# Editing a nanobody against the flagellar protein FlgN

The target is the flagellar protein FlgN from a bacterium of the FCB group, and the sequence used may cover only one domain. The binder is a nanobody, a single antibody variable domain.

Target sequence: MLAQSKEVDVDQLVVRLIDIIEKEVSTFEQLLEMLQHQQKALVTHAVDEIEAAVDQQHSLADQTSILENARVLVVEELAEALSVDPKTLTISRLLEFMPSSDAERLAWMRESLVDIQDQIAETNRHNTLLIKQSLKYVDKTMQILSGGEDSSGAYVQSGKVEVRAASPRTVMNQVV

Starting nanobody: EVQLVESGGGLVQAGGSLRLSCVASGITISSRYMAWYRQPPGNERDWVATILRKKTLVADSVKGRFTVSRDNAKNTLYLQMNSLEPEDTATYYCWDNKYDIWGQGTLVTVSS

Predicted starting complex, target first:
């Protein structure tokens, strides 16, 4: 049993690593697309689409974490198969132990993953700003409506008086 | 419905050229992680080329001879194959990473 684990083919582990990174790219592409959709929903005030985007973000973040853990495990298996300390085996270091074609492909994929991660971070930062701007507009609108409807607090007291004086008519005026 | 449809395969003499097309429907292919694979007769499917946004990579066996590209206006991925060799004989497949979807394939036969 233990001898069979030492015969794990490094080529098979490299194929596994490539598969995991491709799934990470797919998950990051979905996250970027969702963040771009969220940005559009924020501009158009489509509340239901904003809520759906948040739920999708949680699901994609969970998928990302699972894939990162799987990648770490495969790198640890590679380190063992190569008889090196897994703490010292990075993807850059791993490139020294494999055929140049596999090394070039992994380097390309790593660069691609970093690039899309940077785009996700930038888009998310912009969405955070849009959320803050939307909240600021809501607060300002509430201040304008209170000020425009109340010329010195009289509307607030007038509203209370109108409500009390219109208790039977208030029920009938709820239609308005 | 997401669909990928390859075309442009056929019989060509060694040293010749072909351009394969992969037309997508149900998705917009701009910026996507996509690839070309090939399956020689009686063999496993081999990676040929990958594209993500404007970055491309081809396998060592086809480097300098094959080029992958994409036309966003036509929603089409291309594989330009030059200096074809008999060893390039295979069914060529277009693949989309996000949906894990393959086309039906297009056969390329390179005669000596």
């Amino acid at each position: 049993m233990l001898a069979q684990s030492k015969e794990v083919d490094v080529d098979q582990l490299v194929v596994r690593l490539i598969d995991i990174i491709e799934k990470e790219v797919s998950t990051f592409e979905q996250l970027l697309e969702m963040l771009q959709h969220q940005q559009k929903a924020l501009v158009t005030h489509a509340v239901d689409e904003i809520e759906a985007a948040v739920d999708q973000q949680h699901s994609l973040a969970d998928q990302t974490s699972i894939l990162e853990n799987a990648r770490v495990l495969v790198v640890e298996e590679l380190a063992e198969a190569l008889s090196v300390d897994p703490k010292t085996l990075t993807i850059s270091r791993l490139l020294e132990f494999m055929p140049s074609s596999d090394a070039e492909r992994l380097a390309w994929m790593r660069e691609s993953l970093v690039d899309i991660q940077d785009q996700i971070a930038e888009t998310n930062r912009h969405n955070t700003l849009l959320i803050k701007q939307s909240l600021k507009y809501v607060d300002k609108t509430m201040q304008i409506l209170s000020g425009g409807e109340d010329s010195s607090g009289a509307y607030v007291q007038s509203g209370k008086v109108e409500v009390r004086a219109a208790s039977p008519r208030t029920v009938m005026n709820q239609v308005v | 419905e997401v669909q990928l449809v390859e075309s442009g395969g056929g019989l060509v003499q060694a040293g010749g050229s072909l351009r394969l097309s992969c037309v997508a429907s149900g998705i917009t292919i701009s910026s996507r992680y996509m690839a070309w694979y090939r399956q020689p007769p009686g063999n496993e499917r081999d990676w040929v080329a990958t594209i993500l946004r404007k970055k491309t990579l081809v396998a060592d066996s086809v480097k300098g001879r094959f080029t992958v590209s994409r036309d966003n206006a036509k929603n089409t991925l291309y594989l330009q194959m030059n200096s074809l060799e008999p060893e390039d004989t295979a069914t060529y497949y277009c693949w989309d990473n996000k949906y894990d979807i393959w086309g039906q394939g297009t056969l390329v036969t390179v005669s000596s």

The site is helical and has two parts. One runs from target Glu22 to Glu33 and mixes acidic and polar side chains with Val25. The other runs from Ser101 to Gln119 and includes Arg105, Trp108 and several more acidic residues. The nanobody meets it with all three CDR loops and some framework residues. Numbering is sequential along each chain and follows no antibody scheme.

All structures and outcomes described here are computed predictions, and none has been measured. Each mutant is made from the current lead, the best design so far, and compared with it.

## 1. p.Lys98Phe

Binder Lys98, in CDR3, rests against target Gln30 and forms a salt bridge with Glu33. Replacing it with phenylalanine is predicted to strengthen binding, and this mutant becomes the current lead.

The ring lies across target Ser26, Thr27, Gln30 and Leu60. In CDR1, Ser31 gains hydrogen bonds to target Glu29 and Glu33, and Arg32 gains one to Gln30. Covering this partly nonpolar patch with a broad ring is probably worth more than a salt bridge that competes with water.

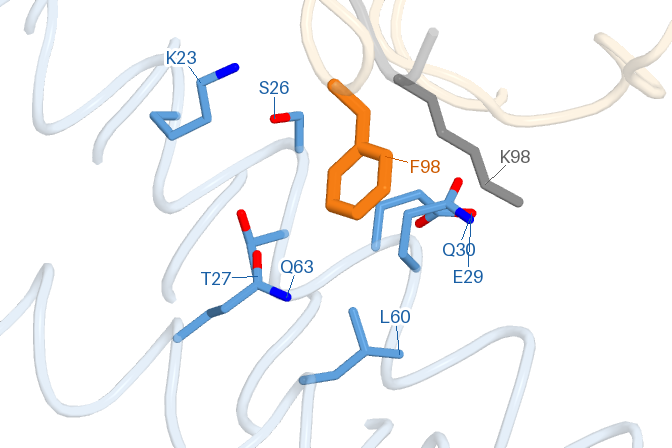
Close-up of p.Lys98Phe, with the old side chain gray, the new one orange, and target residues including Ser26, Thr27, Gln30 and Leu60 blue. The close-ups each come from a single predicted structure, whose polar contacts are dashed; the discussion ignores those that don't recur across predictions.

## 2. p.Tyr33Asn

In CDR1, Tyr33 hydrogen-bonds to target Glu22 and presses against Glu22, Val25, Ser26 and Trp108. With asparagine here, predicted affinity falls sharply, and the edit is dropped.

The mutant has no reliable modelled placement on the target. Tyrosine spans both parts of the site, and a short amide probably can neither fill that space nor reach as far as the hydroxyl does.

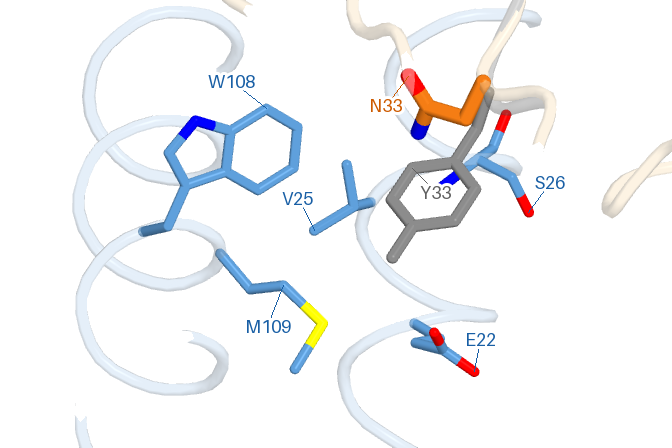
The p.Tyr33Asn edit laid onto the earlier design's pose, beside target Glu22, Val25, Ser26 and Trp108.

## 3. p.Asn97Ser/p.Phe98Leu

Asn97, in CDR3, touches target Glu22, hydrogen-bonds to Ser26 and makes a backbone hydrogen bond with Lys23. Its neighbor Phe98 covers the target patch from Ser26 to Leu60. Together the edits are predicted to weaken binding greatly, so neither is kept.

Ser97 only grazes target Ser26, while Leu98 makes a backbone hydrogen bond with Ser26 and touches Gln30. Shrinking both side chains seems to loosen the hold of CDR3, though this mutant alone cannot apportion the loss.

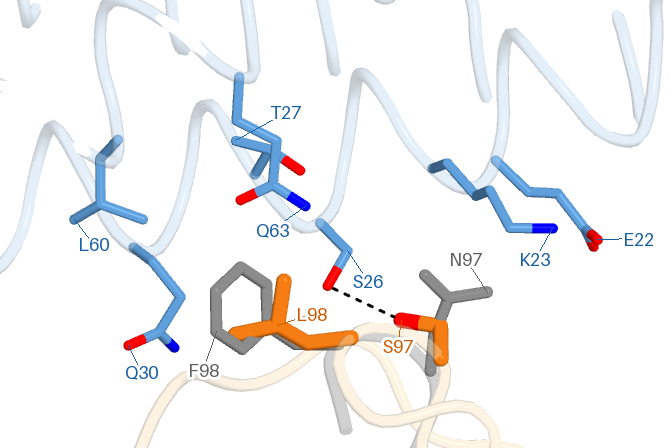
Close-up of p.Asn97Ser/p.Phe98Leu with target Glu22, Lys23, Ser26, Gln30 and Leu60.

## 4. p.Lys55Tyr/p.Asn97Thr

Lys55, in CDR2, leans on target Trp108, and Asn97 engages target Glu22, Lys23 and Ser26. Predicted affinity falls steeply for the pair, and the current lead stays.

No dependable pose emerges. Tyrosine removes a positive charge from an acidic neighborhood, and threonine replaces an amide with a shorter, branched side chain. Either could be responsible.

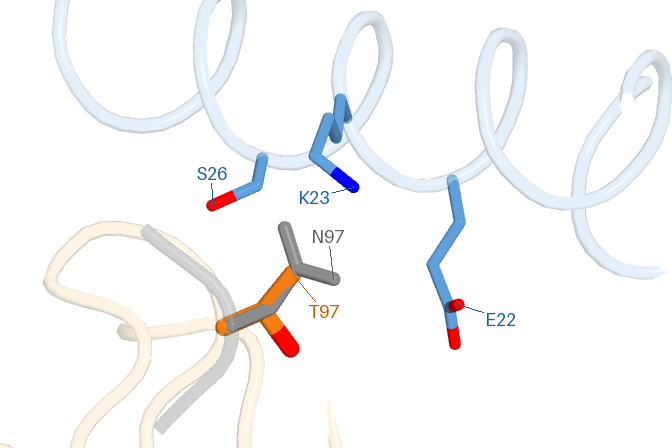
The p.Asn97Thr edit beside target Glu22, Lys23 and Ser26.

## 5. p.Phe98His

This edit swaps the CDR3 ring lying on target Ser26, Thr27, Gln30 and Leu60 for a smaller, polar one. It is predicted to weaken binding, and Phe98 is retained.

His98 hydrogen-bonds to target Ser26 and still touches Gln30, but misses Thr27 and Leu60. The hydrogen bonds from binder Ser31 and Arg32 disappear, while framework Asp60 comes to touch target Ser101. The new polar contact apparently does not repay the lost nonpolar coverage.

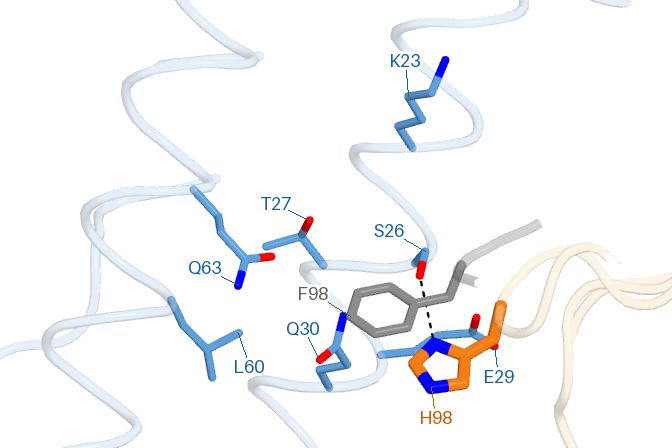
Close-up of p.Phe98His with target Ser26, Thr27, Gln30 and Leu60.

## 6. p.Arg32Leu/p.Arg53Ile

Arg32, in CDR1, hydrogen-bonds to target Gln30. Arg53, in CDR2, lies against target Glu29 and forms a salt bridge with it. Making both hydrophobic is predicted to weaken binding severely, and the mutant is set aside.

Its position on the target is uncertain. Losing two positive charges opposite an acidic surface is a plausible cause, but their separate effects are unresolved here.

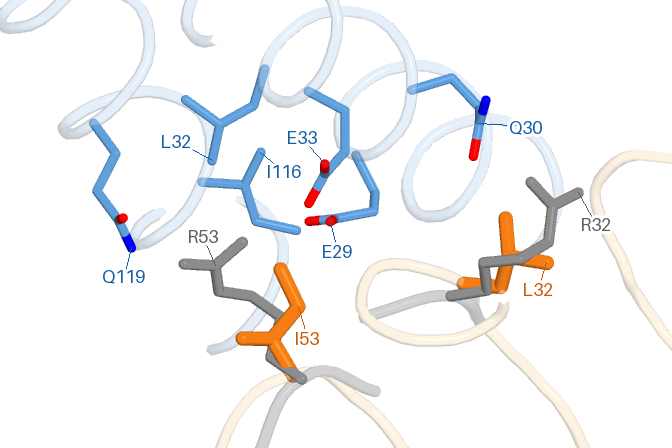
The p.Arg32Leu/p.Arg53Ile edits overlaid on the earlier design's pose, near target Glu29, Gln30 and Glu33.

## 7. p.Thr56Ser

Thr56, in CDR2, makes a backbone hydrogen bond with target Trp108. When serine takes its place, predicted affinity falls, so threonine stays.

Ser56 hardly meets Trp108, and the hydrogen bonds from binder Ser31 and Arg32 are lost. Binder Tyr33 gains a backbone hydrogen bond with target Glu29, and Leu52 gains contact with Ser112. Only a methyl group has been removed, which suggests that the branched side chain helps hold the loop's shape.

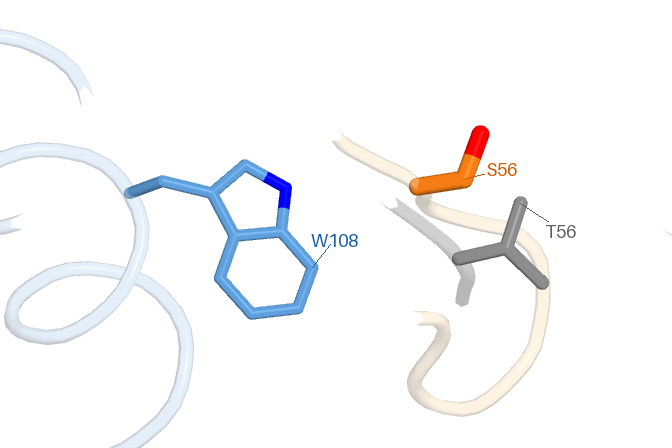
Close-up of p.Thr56Ser beside target Trp108.

## 8. p.Arg53Gly

Glycine removes the CDR2 side chain that pairs with target Glu29. Predicted affinity is essentially unchanged, and the current lead keeps Arg53.

Gly53 makes no lasting contact. Binder Arg32 also loses its bond to target Gln30, and Leu52 leaves Val25. The salt bridge evidently adds little, so its removal alone is unlikely to explain mutant 6.

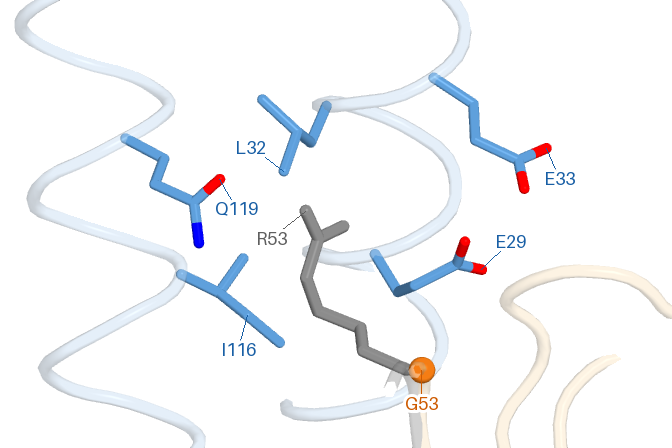
Close-up of p.Arg53Gly with target Glu29, Leu32, Glu33, Ile116 and Gln119.

## 9. p.Phe98Leu

Leucine now replaces the ring over target Ser26, Thr27, Gln30 and Leu60 with no accompanying edit. The change is predicted to weaken binding and is not carried forward.

Leu98 touches target Ser26 and Gln30 but falls short of Thr27 and Leu60. As with histidine, binder Ser31 and Arg32 lose their hydrogen bonds, and binder Asp60 meets target Ser101. Hydrophobicity without the size and flat shape of phenylalanine seems insufficient. The loss is milder than in mutant 3, implying that p.Asn97Ser added a cost there.

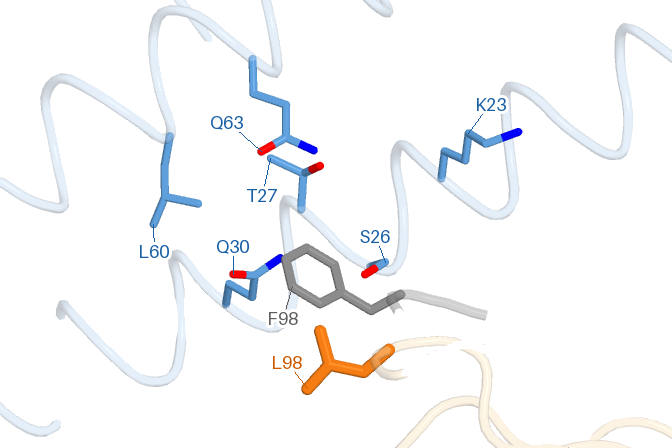
Close-up of p.Phe98Leu with target Ser26, Thr27, Gln30 and Leu60.

## 10. p.Arg32Ile/p.Phe98Val

Binder Arg32 and Phe98 both contact target Gln30, and the ring also reaches Ser26, Thr27 and Leu60. With branched aliphatic residues at both positions, predicted affinity falls a long way. Both edits are discarded.

Ile32 has no stable partner, and Val98 merely brushes target Ser26. Binder Ser31 loses its hydrogen bonds, and Tyr33 slips off Ser26. The result fits a preference for a large ring at position 98, although losing the arginine may contribute too.

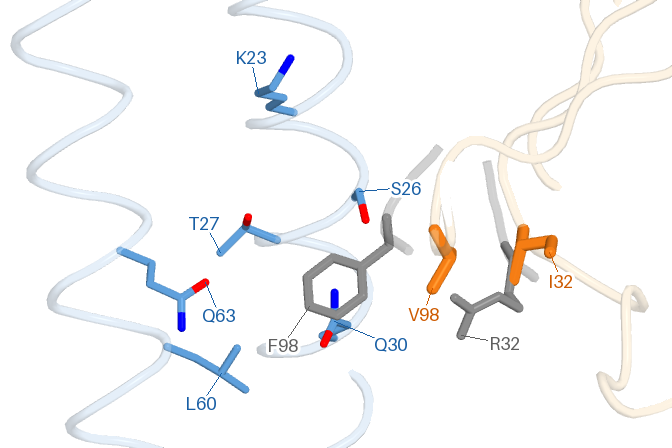
Close-up of p.Arg32Ile/p.Phe98Val with target Ser26, Thr27, Gln30 and Leu60.

## 11. p.Leu52His/p.Leu57Asp

In CDR2, Leu52 sits against target Val25, Glu29, Trp108 and Ile116, and Leu57 against Glu104, Arg105 and Trp108. This combination is predicted to weaken binding drastically, leaving the current lead in place.

The mutant cannot be placed with confidence. Aspartate would put a negative charge near target Glu104 and remove nonpolar cover from Trp108. That is a plausible cause, but the pair does not isolate it.

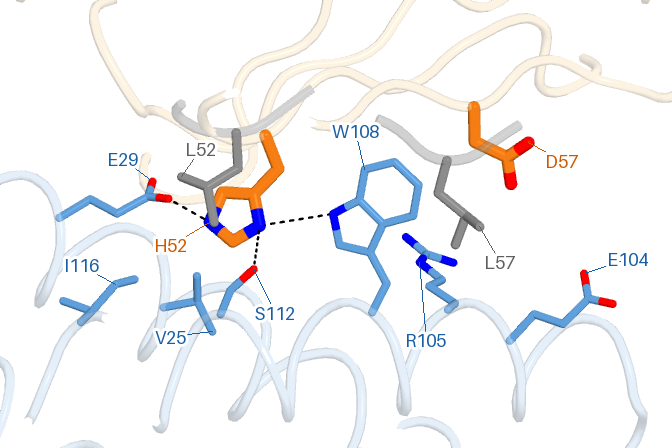
Close-up of p.Leu52His/p.Leu57Asp with target Val25, Glu29, Glu104, Arg105 and Trp108.

## 12. p.Tyr33Trp

Tryptophan enlarges the CDR1 ring that hydrogen-bonds to target Glu22 and lies against Val25, Ser26 and Trp108. Predicted affinity falls heavily, and Tyr33 remains.

There is no trustworthy pose to inspect. The indole lacks the hydroxyl and may be too wide for the space. Since asparagine also fares badly, the position seems to need tyrosine's particular size and reach.

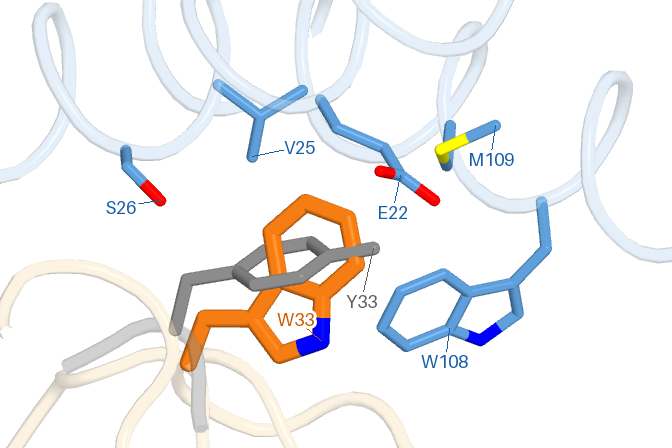
Close-up of p.Tyr33Trp with target Glu22, Val25, Ser26, Trp108 and Met109.

## 13. p.Thr56Asp

Aspartate replaces the CDR2 threonine that has a backbone hydrogen bond with target Trp108. A large fall in predicted affinity follows, and the edit is dropped.

The modelled complex is too uncertain to assign contacts. Like serine, aspartate lacks threonine's branch next to the backbone, and it also brings negative charge to an already acidic site.

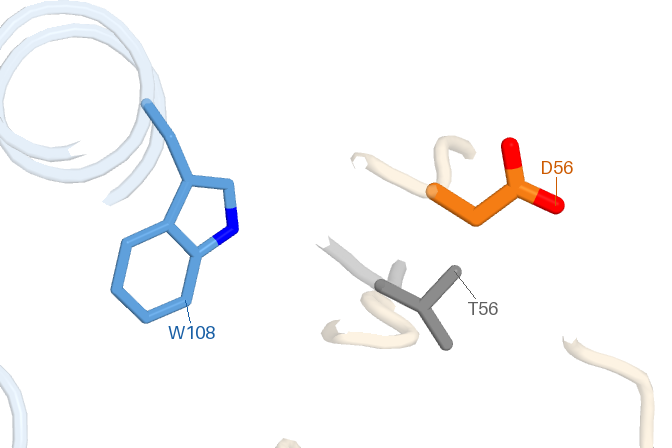
Close-up of p.Thr56Asp next to target Trp108.

## 14. p.Leu52His/p.Lys55Arg

Binder Leu52 contacts target Val25, Glu29, Trp108 and Ile116, while Lys55 touches only Trp108. Predicted affinity rises with these two CDR2 edits, and the mutant becomes the current lead.

His52 hydrogen-bonds to target Glu29 and Ser112 while staying against Trp108 and Ile116. Arg55 lies along Trp108 and Glu111, forms a salt bridge with Glu111, and hydrogen-bonds to Ser112 and the Trp108 backbone. Elsewhere, binder Arg32 pairs with target Glu33, Arg53 pairs with Asp115, and Phe98 makes a backbone hydrogen bond with Ser26. The earlier hydrogen bonds from binder Ser31 and Arg32 are lost, so they appear dispensable.

Both new side chains offer flat surfaces with polar edges, which probably suits a tryptophan surrounded by acids and a serine. Neither edit can be credited alone. Histidine is tolerated here, however, which points to p.Leu57Asp as the main problem in mutant 11.

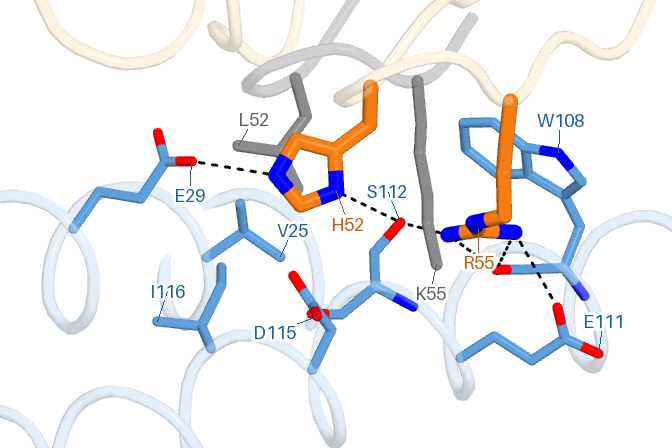
Close-up of p.Leu52His/p.Lys55Arg with target Glu29, Trp108, Glu111, Ser112 and Ile116.

## 15. p.Asn97Asp

In the current lead, Asn97 rests on target Glu22, hydrogen-bonds to its backbone and makes a backbone hydrogen bond with Ser26. Turning the amide into a carboxylate is predicted to weaken binding markedly, so asparagine is kept.

No convincing pose is found. Aspartate has nearly the same shape, but it cannot donate a side-chain hydrogen bond and would probably repel Glu22. A need for the neutral amide also fits the serine and threonine mutants.

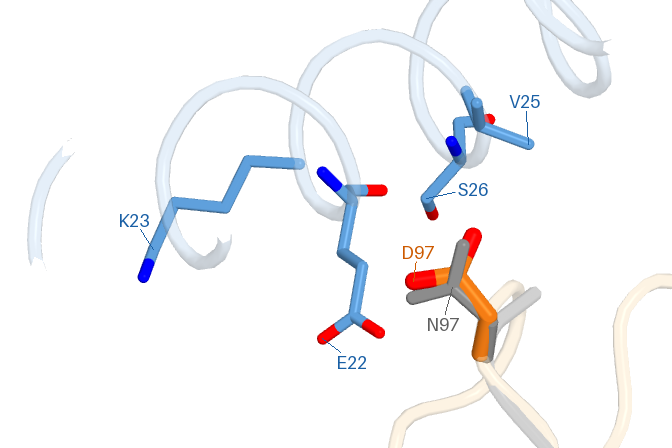
The p.Asn97Asp edit laid onto the earlier design's pose, beside target Glu22, Lys23, Val25 and Ser26.

## 16. p.Thr56Val

Valine keeps the shape of Thr56, which has a backbone hydrogen bond with target Trp108, but lacks its hydroxyl. Predicted affinity holds about level, and the current lead is unchanged.

Val56 has only glancing contact with Trp108, as Ser56 did, so the contacts do not explain why they fare differently. Across serine, aspartate and valine, branching next to the backbone appears to matter more than the hydroxyl.

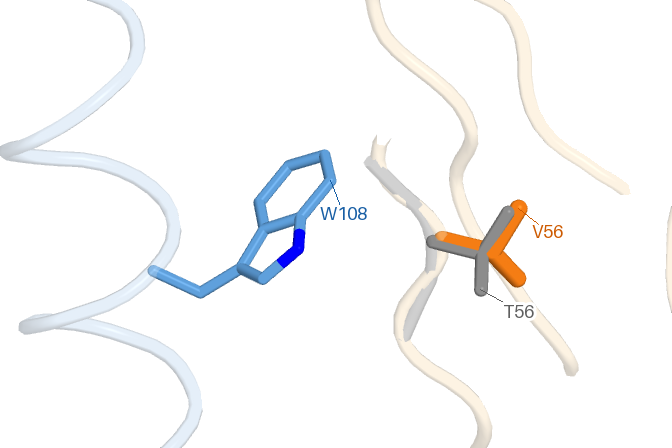
Close-up of p.Thr56Val beside target Trp108.

## The resulting design

The best design is mutant 14, carrying p.Leu52His/p.Lys55Arg/p.Phe98 in place of the starting leucine and two lysines. Its predicted affinity is far above that of the start, and its interface is modelled with confidence.

Final nanobody: EVQLVESGGGLVQAGGSLRLSCVASGITISSRYMAWYRQPPGNERDWVATIHRKRTLVADSVKGRFTVSRDNAKNTLYLQMNSLEPEDTATYYCWDNFYDIWGQGTLVTVSS

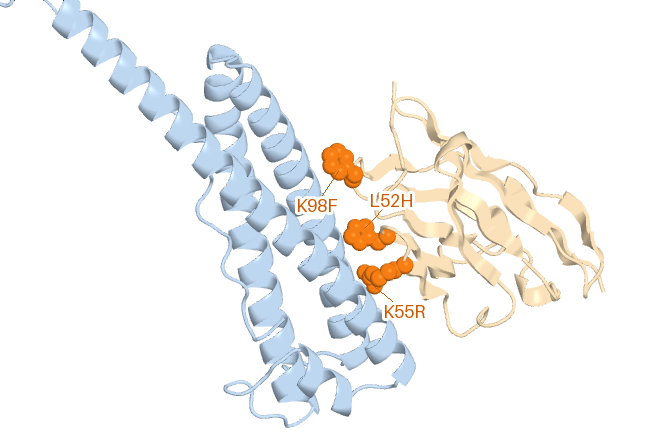
The whole final complex, with the target pale blue, the binder pale orange and the side chains that differ from the start shown as orange spheres.

## What this target wants from a binder

The predictions favor a binder that surrounds target Trp108 while holding the stretch from Glu22 to Glu33. Binder Tyr33 links the two, and neither a smaller amide nor a larger ring substitutes. In CDR3, they favor a neutral amide at position 97 beside target Glu22, and phenylalanine at 98 over the surface around Ser26 and Gln30.

In CDR2, the favored arrangement is His52 with Arg55, combining contact on target Trp108 with polar bonds to Glu29, Glu111 and Ser112. Position 56 prefers threonine or valine, and position 57 probably needs to stay nonpolar. Binder Arg53 appears expendable, at least where tested, while Arg32 is safer kept, although it was never changed alone.

The predictions argue against shrinking the rings at binder positions 33 and 98, and against adding negative charge opposite this acidic site. Every mutant that introduces aspartate, whether at 56, 57 or 97, is predicted to bind far more weakly.